Mutating a nanobody against a HotDog ACOT-type protein

The target was a HotDog ACOT-type domain-containing protein from an unclassified Sulfuricurvum. Its site spanned helix, strand and loop, mixing acidic side chains with hydrophobic ones.

Target sequence: MEKILALRGRVYPTDLNHMGGVFGGWIMSKMDKAASITVEGLVIGQAATVFVTDLHFKEPVKNGDIFTIYTTIDSIGRTSIRIHVDFNVRRRETNCECSVVDAIFTFVTVDEAHNKIAVLDVLRHDVEEDIREMARLGASTPRYAKK

Starting nanobody: QVQLQESGGGLVMTGGSLRLSCAVSGRSFSVLPYAWFRQAPGKEREFVSGMDRNGRSTYSADSVKDRFTISRDKTKNTVYLQMNSLKPEDTAVYYCAARLSLTLRTIPDPSEYQYWGQGTQVTVSS

Residues are numbered sequentially along each chain, not by an antibody scheme. At the start, the binder's first two binding loops, CDR1 and CDR2, met the target helix carrying Glu129, Asp130, Glu133 and Leu137. CDR3 reached the target's strand residues Asp74 and Asp102 and loop residues including His56 and Thr141. All structures and binding outcomes here were computed, and none was measured.

Round 1. The binder's leucine 102 was changed to methionine and arginine 105 to valine. Leu102 had paired its backbone with target Asp74 and touched Met134, while Arg105 had engaged target Asp54, His56, His84 and Asp102. The variant came out behind in the prediction and was dropped. Met102 lost the backbone pairing and the Met134 contact, and Val105 held nothing steadily. Removing arginine's hydrogen bonds and salt bridge was a plausible cause, though neither mutation was isolated.

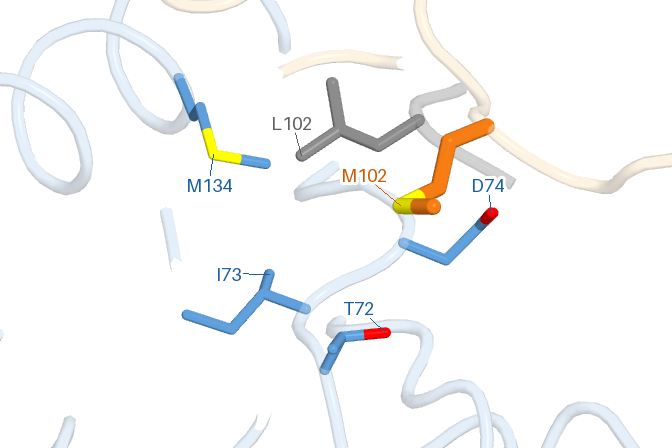
Leucine 102 to methionine near target Asp74 and Met134, with the old side chain gray, the new one orange and target residues blue. These views use one predicted model apiece and draw its polar contacts as dashes; the text follows the consensus of the predictions, so the two can differ.

Round 2. Glutamine 114 in CDR3, which rested against target Thr141, became leucine. Predicted affinity decreased sharply, so the baseline stayed. The variant could not be placed reliably on the target, leaving no contacts to explain the loss.

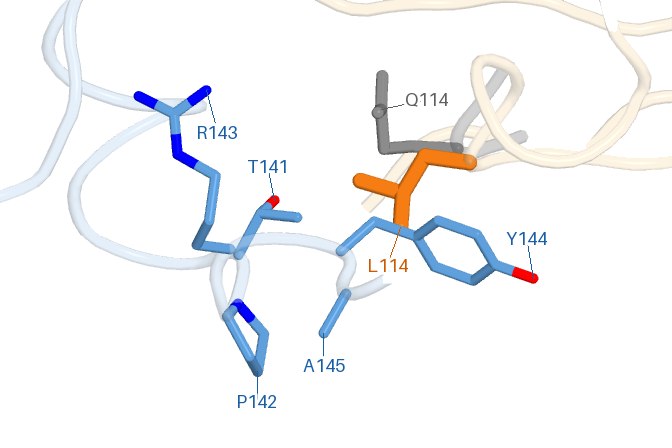
Glutamine 114 to leucine beside target Thr141 through Ala145.

Round 3. Binder leucine 32, which touched target Leu137, became tyrosine, and leucine 102, against target Asp74 and Met134, became glycine. The pair was expected to hurt greatly and was discarded. No dependable binding arrangement emerged. Tyrosine may have crowded the helix, or glycine may have made CDR3 too flexible.

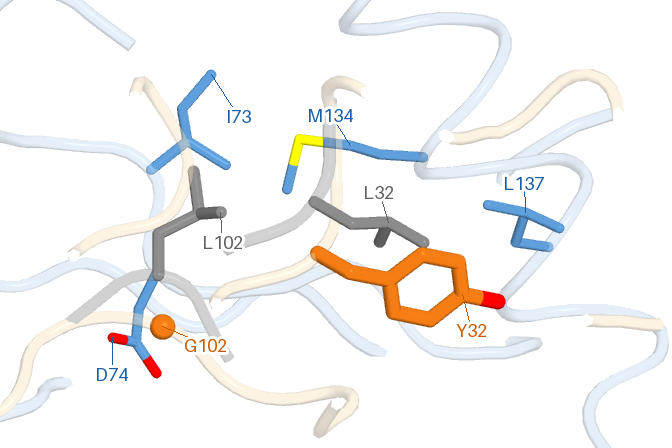
Leucine 102 to glycine and leucine 32 to tyrosine, with target Asp74, Met134 and Leu137.

Round 4. The binder mutations were serine 30 to leucine, asparagine 54 to alanine and threonine 103 to leucine. Ser30 had grazed target Asp130, Asn54 had brushed Glu2, and Thr103 had hydrogen-bonded to Asp74 and touched His84. Predicted affinity was essentially unchanged, and the baseline was kept. Leu30 spread over the target helix, Ala54 had no lasting contact, and Leu103 added packing on target Thr72 but lost the side-chain bond to Asp74. New packing may have offset lost polar contacts.

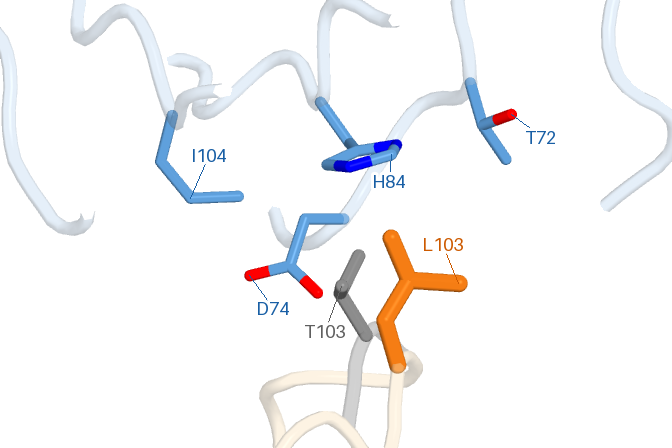
Threonine 103 to leucine among target Thr72, Asp74, His84 and Ile104.

Round 5. Proline 110 in CDR3, without a stable target contact, became alanine. The prediction hardly moved, and the mutation was not retained. Ala110 only skimmed target Lys147, consistent with a peripheral position.

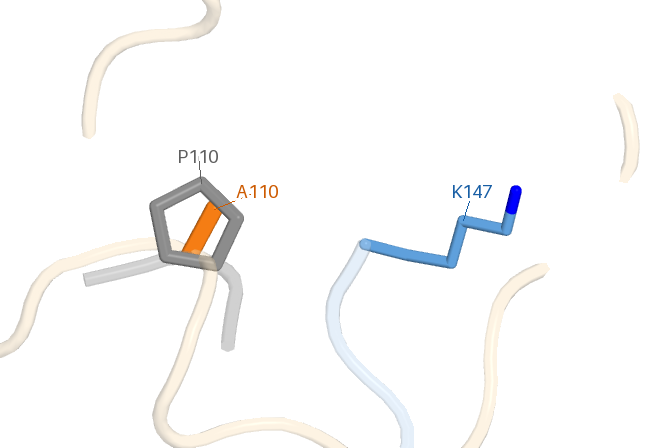
Proline 110 to alanine near target Lys147.

Round 6. Binder serine 101, hydrogen-bonded to target Asp74, became glutamate, and the peripheral proline 110 became serine. This was predicted to diminish binding severely, and the baseline stood. The modelled complex was uncertain, but a longer, negative side chain beside Asp74 could have caused crowding and repulsion.

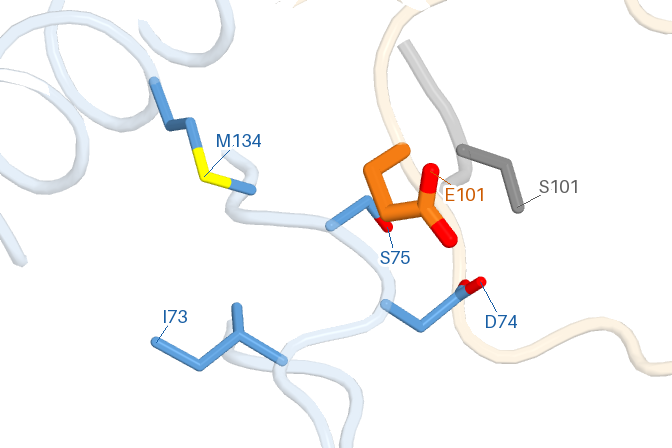
Serine 101 to glutamate, overlaid on the earlier design's pose near target Asp74, Ser75 and Met134.

Round 7. Binder serine 28 was changed to alanine and asparagine 54 to lysine. Ser28 had hydrogen-bonded to target Glu133 and touched Leu137, while Asn54 had just reached Glu2. Predicted affinity increased, making this the baseline. Ala28 kept only the Leu137 contact, and Lys54 formed a salt bridge with Glu2. That attraction may have outweighed the lost bond, although the mutations were not tested separately.

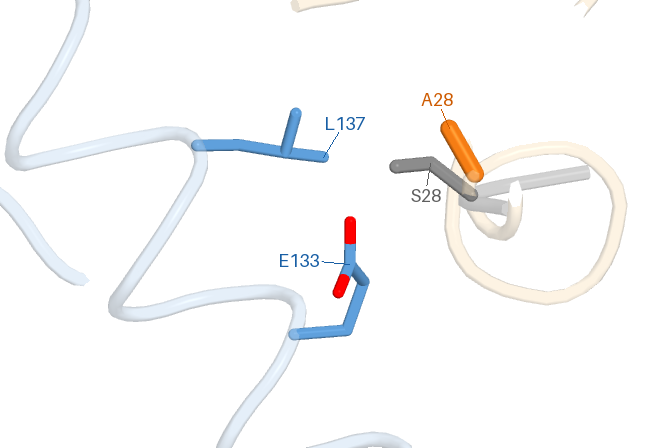
Serine 28 to alanine beside target Glu133 and Leu137.

Round 8. Binder arginine 53 became tyrosine, threonine 103 asparagine and serine 111 aspartate. Arg53 had touched target Met1 and formed a salt bridge with Asp130, Thr103 had engaged Asp74 and His84, and Ser111 had no regular partner. The variant came out far behind in the prediction and was set aside. Tyr53 hydrogen-bonded to the Met1 backbone, Asn103 added a bond to target Thr72, and Asp111 stayed unengaged. Binder Lys54 switched from Glu2 to Asp130, so disturbed charge pairing may have contributed.

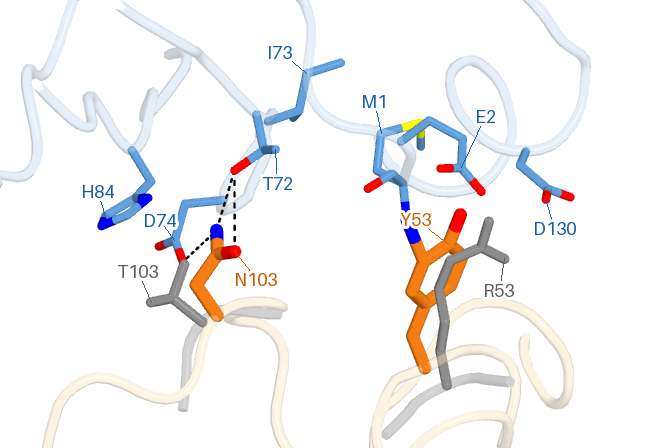
Threonine 103 to asparagine and arginine 53 to tyrosine, with target Met1, Glu2, Thr72, Asp74 and Asp130.

Round 9. Binder arginine 53, against target Met1 and Asp130, became tyrosine, and the unengaged serine 111 became aspartate. The pair was expected to hurt and was not kept. Tyr53 held Met1 without the Asp130 salt bridge, and Asp111 grazed target Lys147. The milder loss than in round 8 suggested that Asn103 had been a liability in that combination.

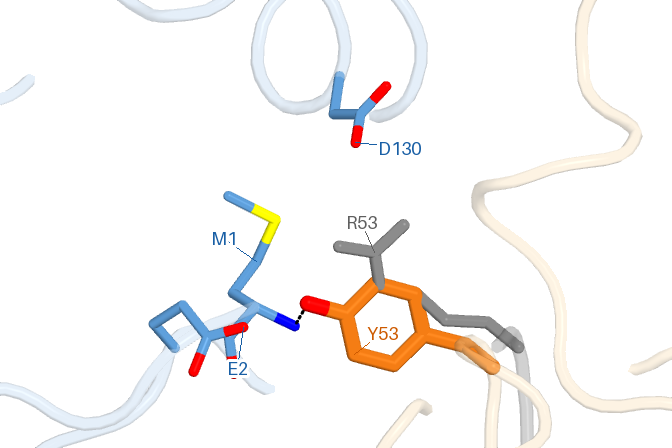
Arginine 53 to tyrosine near target Met1, Glu2 and Asp130.

Round 10. Binder valine 31, against target Asp130 and Glu133, became leucine, while leucine 102, against target Met1, Asp74 and Met134, became tyrosine. Predicted affinity decreased steeply, leaving the baseline in place. No trustworthy complex was obtained, and either larger side chain may have lacked room.

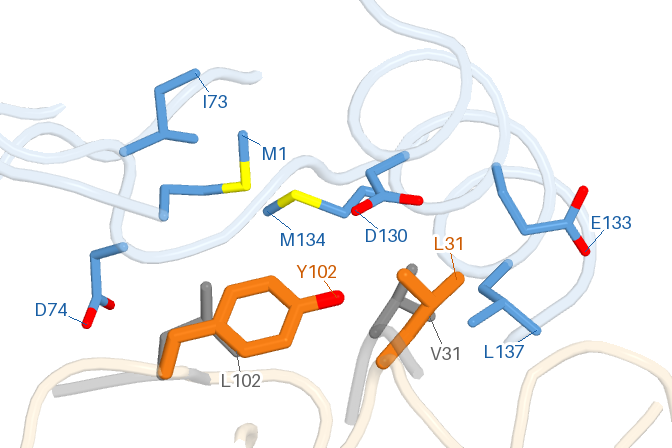
Leucine 102 to tyrosine and valine 31 to leucine, with target Asp74, Asp130, Glu133 and Met134.

Round 11. The binder's arginine 53 to tyrosine and serine 111 to aspartate were joined by glutamine 114 to asparagine. Arg53 had held target Met1 and Asp130, Ser111 had been free, and Gln114 had lightly touched Thr141. The set was predicted to diminish binding and was dropped. Tyr53 bonded to the backbones of target Met1 and Glu2, while Asp111 and Asn114 found no steady partners. The resemblance to round 9 suggested that shortening residue 114 changed little.

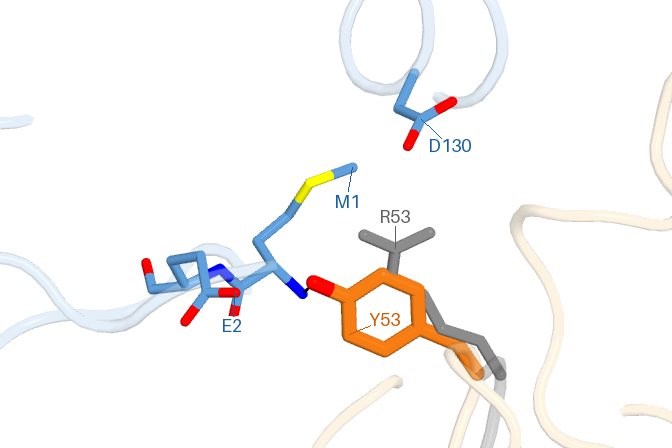
Arginine 53 to tyrosine, with target Met1, Glu2 and Asp130.

Round 12. Binder leucine 102, contacting target Met1, Asp74 and Met134, became glutamine, and proline 110, off the interface, became alanine. This came out ahead in the prediction and became the baseline. Gln102 preserved the backbone pairing and Met134 packing, with further hydrogen bonding to Asp74. Binder Arg105 regained its bond to target His56, though Lys54 released Glu2. Glutamine was the likelier contributor, since Ala110 alone had been neutral on the starting design.

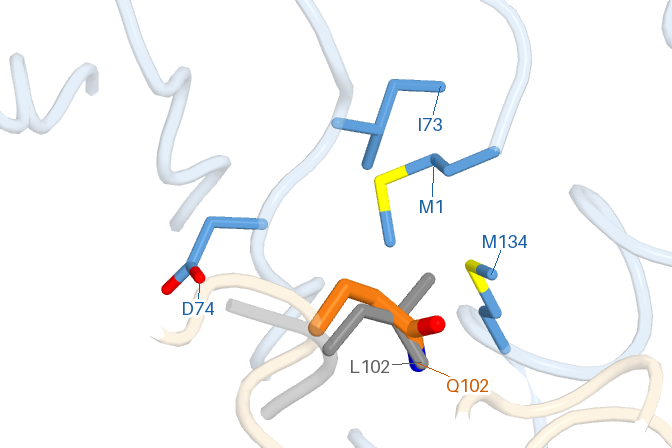
Leucine 102 to glutamine among target Met1, Ile73, Asp74 and Met134.

Round 13. The binder mutations were tyrosine 34 to lysine, threonine 103 to asparagine and proline 108 to arginine. Only Thr103 had consistently touched the target, at Asp74, His84 and Ile104. Together they were predicted to boost binding, and all were carried forward. Asn103 retained only a backbone hydrogen bond to Asp74, and neither Lys34 nor Arg108 made lasting contact. The contacts did not explain the gain, though added positive charge may have suited the acidic site.

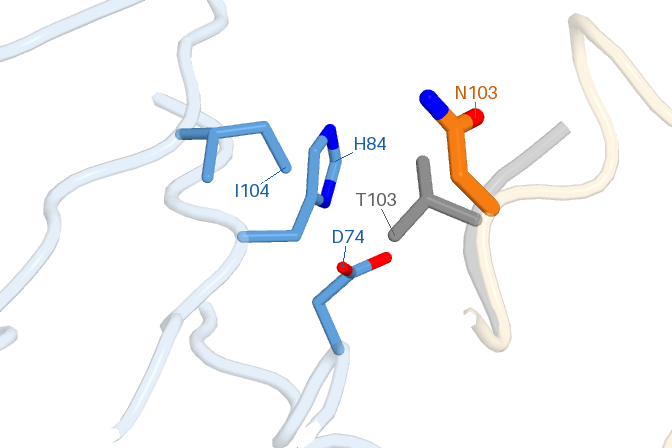
Threonine 103 to asparagine near target Asp74, His84 and Ile104.

Round 14. Arginine 56 in CDR2, salt-bridged to target Glu2, became tyrosine, and tyrosine 113 in CDR3, without a steady partner, became arginine. The pair was expected to hurt considerably and was rejected. Tyr56 lost contact, while Arg113 bonded to the backbones of target Pro142 and Arg143. Those bonds perhaps could not replace the salt bridge and binder Arg105's lost packing against His56.

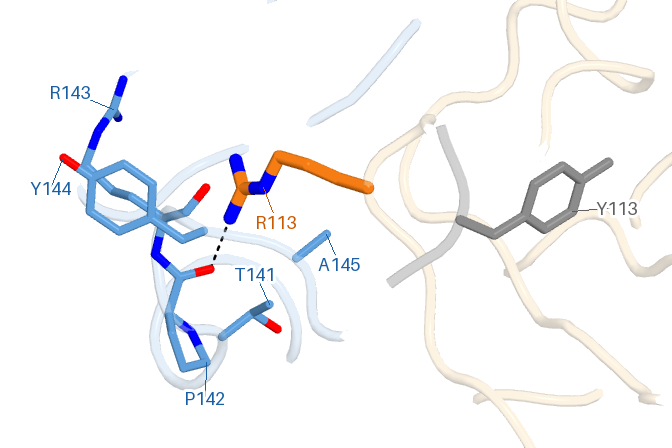
Tyrosine 113 to arginine beside target Thr141 through Ala145.

Round 15. Binder serine 30 became lysine, lysine 54 tyrosine and leucine 100 valine. Ser30 had brushed target Asp130, Lys54 was again paired with Glu2, and Leu100 had lain against Leu137 and Thr141. Predicted affinity decreased greatly, so the baseline held. Lys30 gained a salt bridge with Asp130, but Tyr54 traded Glu2 for packing on Met1, and Val100 lost Leu137. Either the lost charge pair or the shorter hydrophobic side chain could have been responsible.

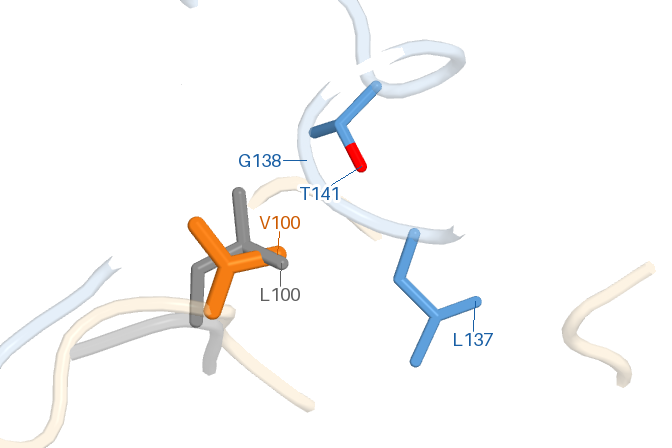
Leucine 100 to valine near target Leu137, Gly138 and Thr141.

Round 16. Binder arginine 53, salt-bridged to target Asp130, became tyrosine. The mutation was expected to help and was adopted. Tyr53 lay against target Met1 and hydrogen-bonded to Glu2, apparently repaying the lost salt bridge. Its earlier appearances had all included Asp111 and used an older baseline, so either that negative charge or the different background could account for the reversal.

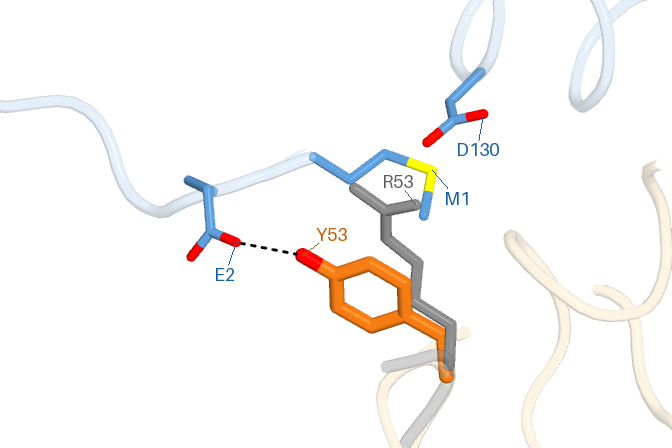
Arginine 53 to tyrosine beside target Met1, Glu2 and Asp130.

The round 16 design was the best overall, far ahead of the start in the prediction and with a confidently modelled interface. Its new residues were Ala28, Lys34, Tyr53, Lys54, Gln102, Asn103, Arg108 and Ala110.

Final nanobody: QVQLQESGGGLVMTGGSLRLSCAVSGRAFSVLPKAWFRQAPGKEREFVSGMDYKGRSTYSADSVKDRFTISRDKTKNTVYLQMNSLKPEDTAVYYCAARLSQNLRTIRDASEYQYWGQGTQVTVSS

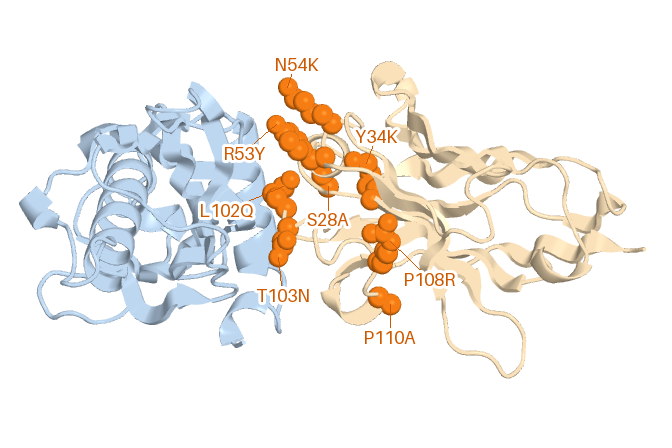
The final complex, with the target pale blue, the binder pale orange and side chains differing from the start as orange spheres.

The predictions favored a CDR3 anchored on target Asp74 through a small hydrogen-bonding residue at binder position 101 and the backbone at 102 and 103. Variants with glutamine at 102 fared best. Binder Arg105 supplied a long, positive side chain for target His56 and Asp102, while Gln114 and Tyr115 met Thr141. Along the target helix, the favored design offered hydrophobic Val31, Leu32 and Leu100, with Arg27 pairing with Asp130. At target Met1 and Glu2, it offered aromatic Tyr53 beside positive Lys54 and Arg56.

The predictions most directly disfavored leucine at binder position 114. Other cautions came from combined mutations and were less certain: acidic residues at 101 or 111, glycine, methionine or tyrosine at 102, extra bulk at 31 or 32, a shorter side chain at 100, and loss of positive charge at 54, 56 or 105.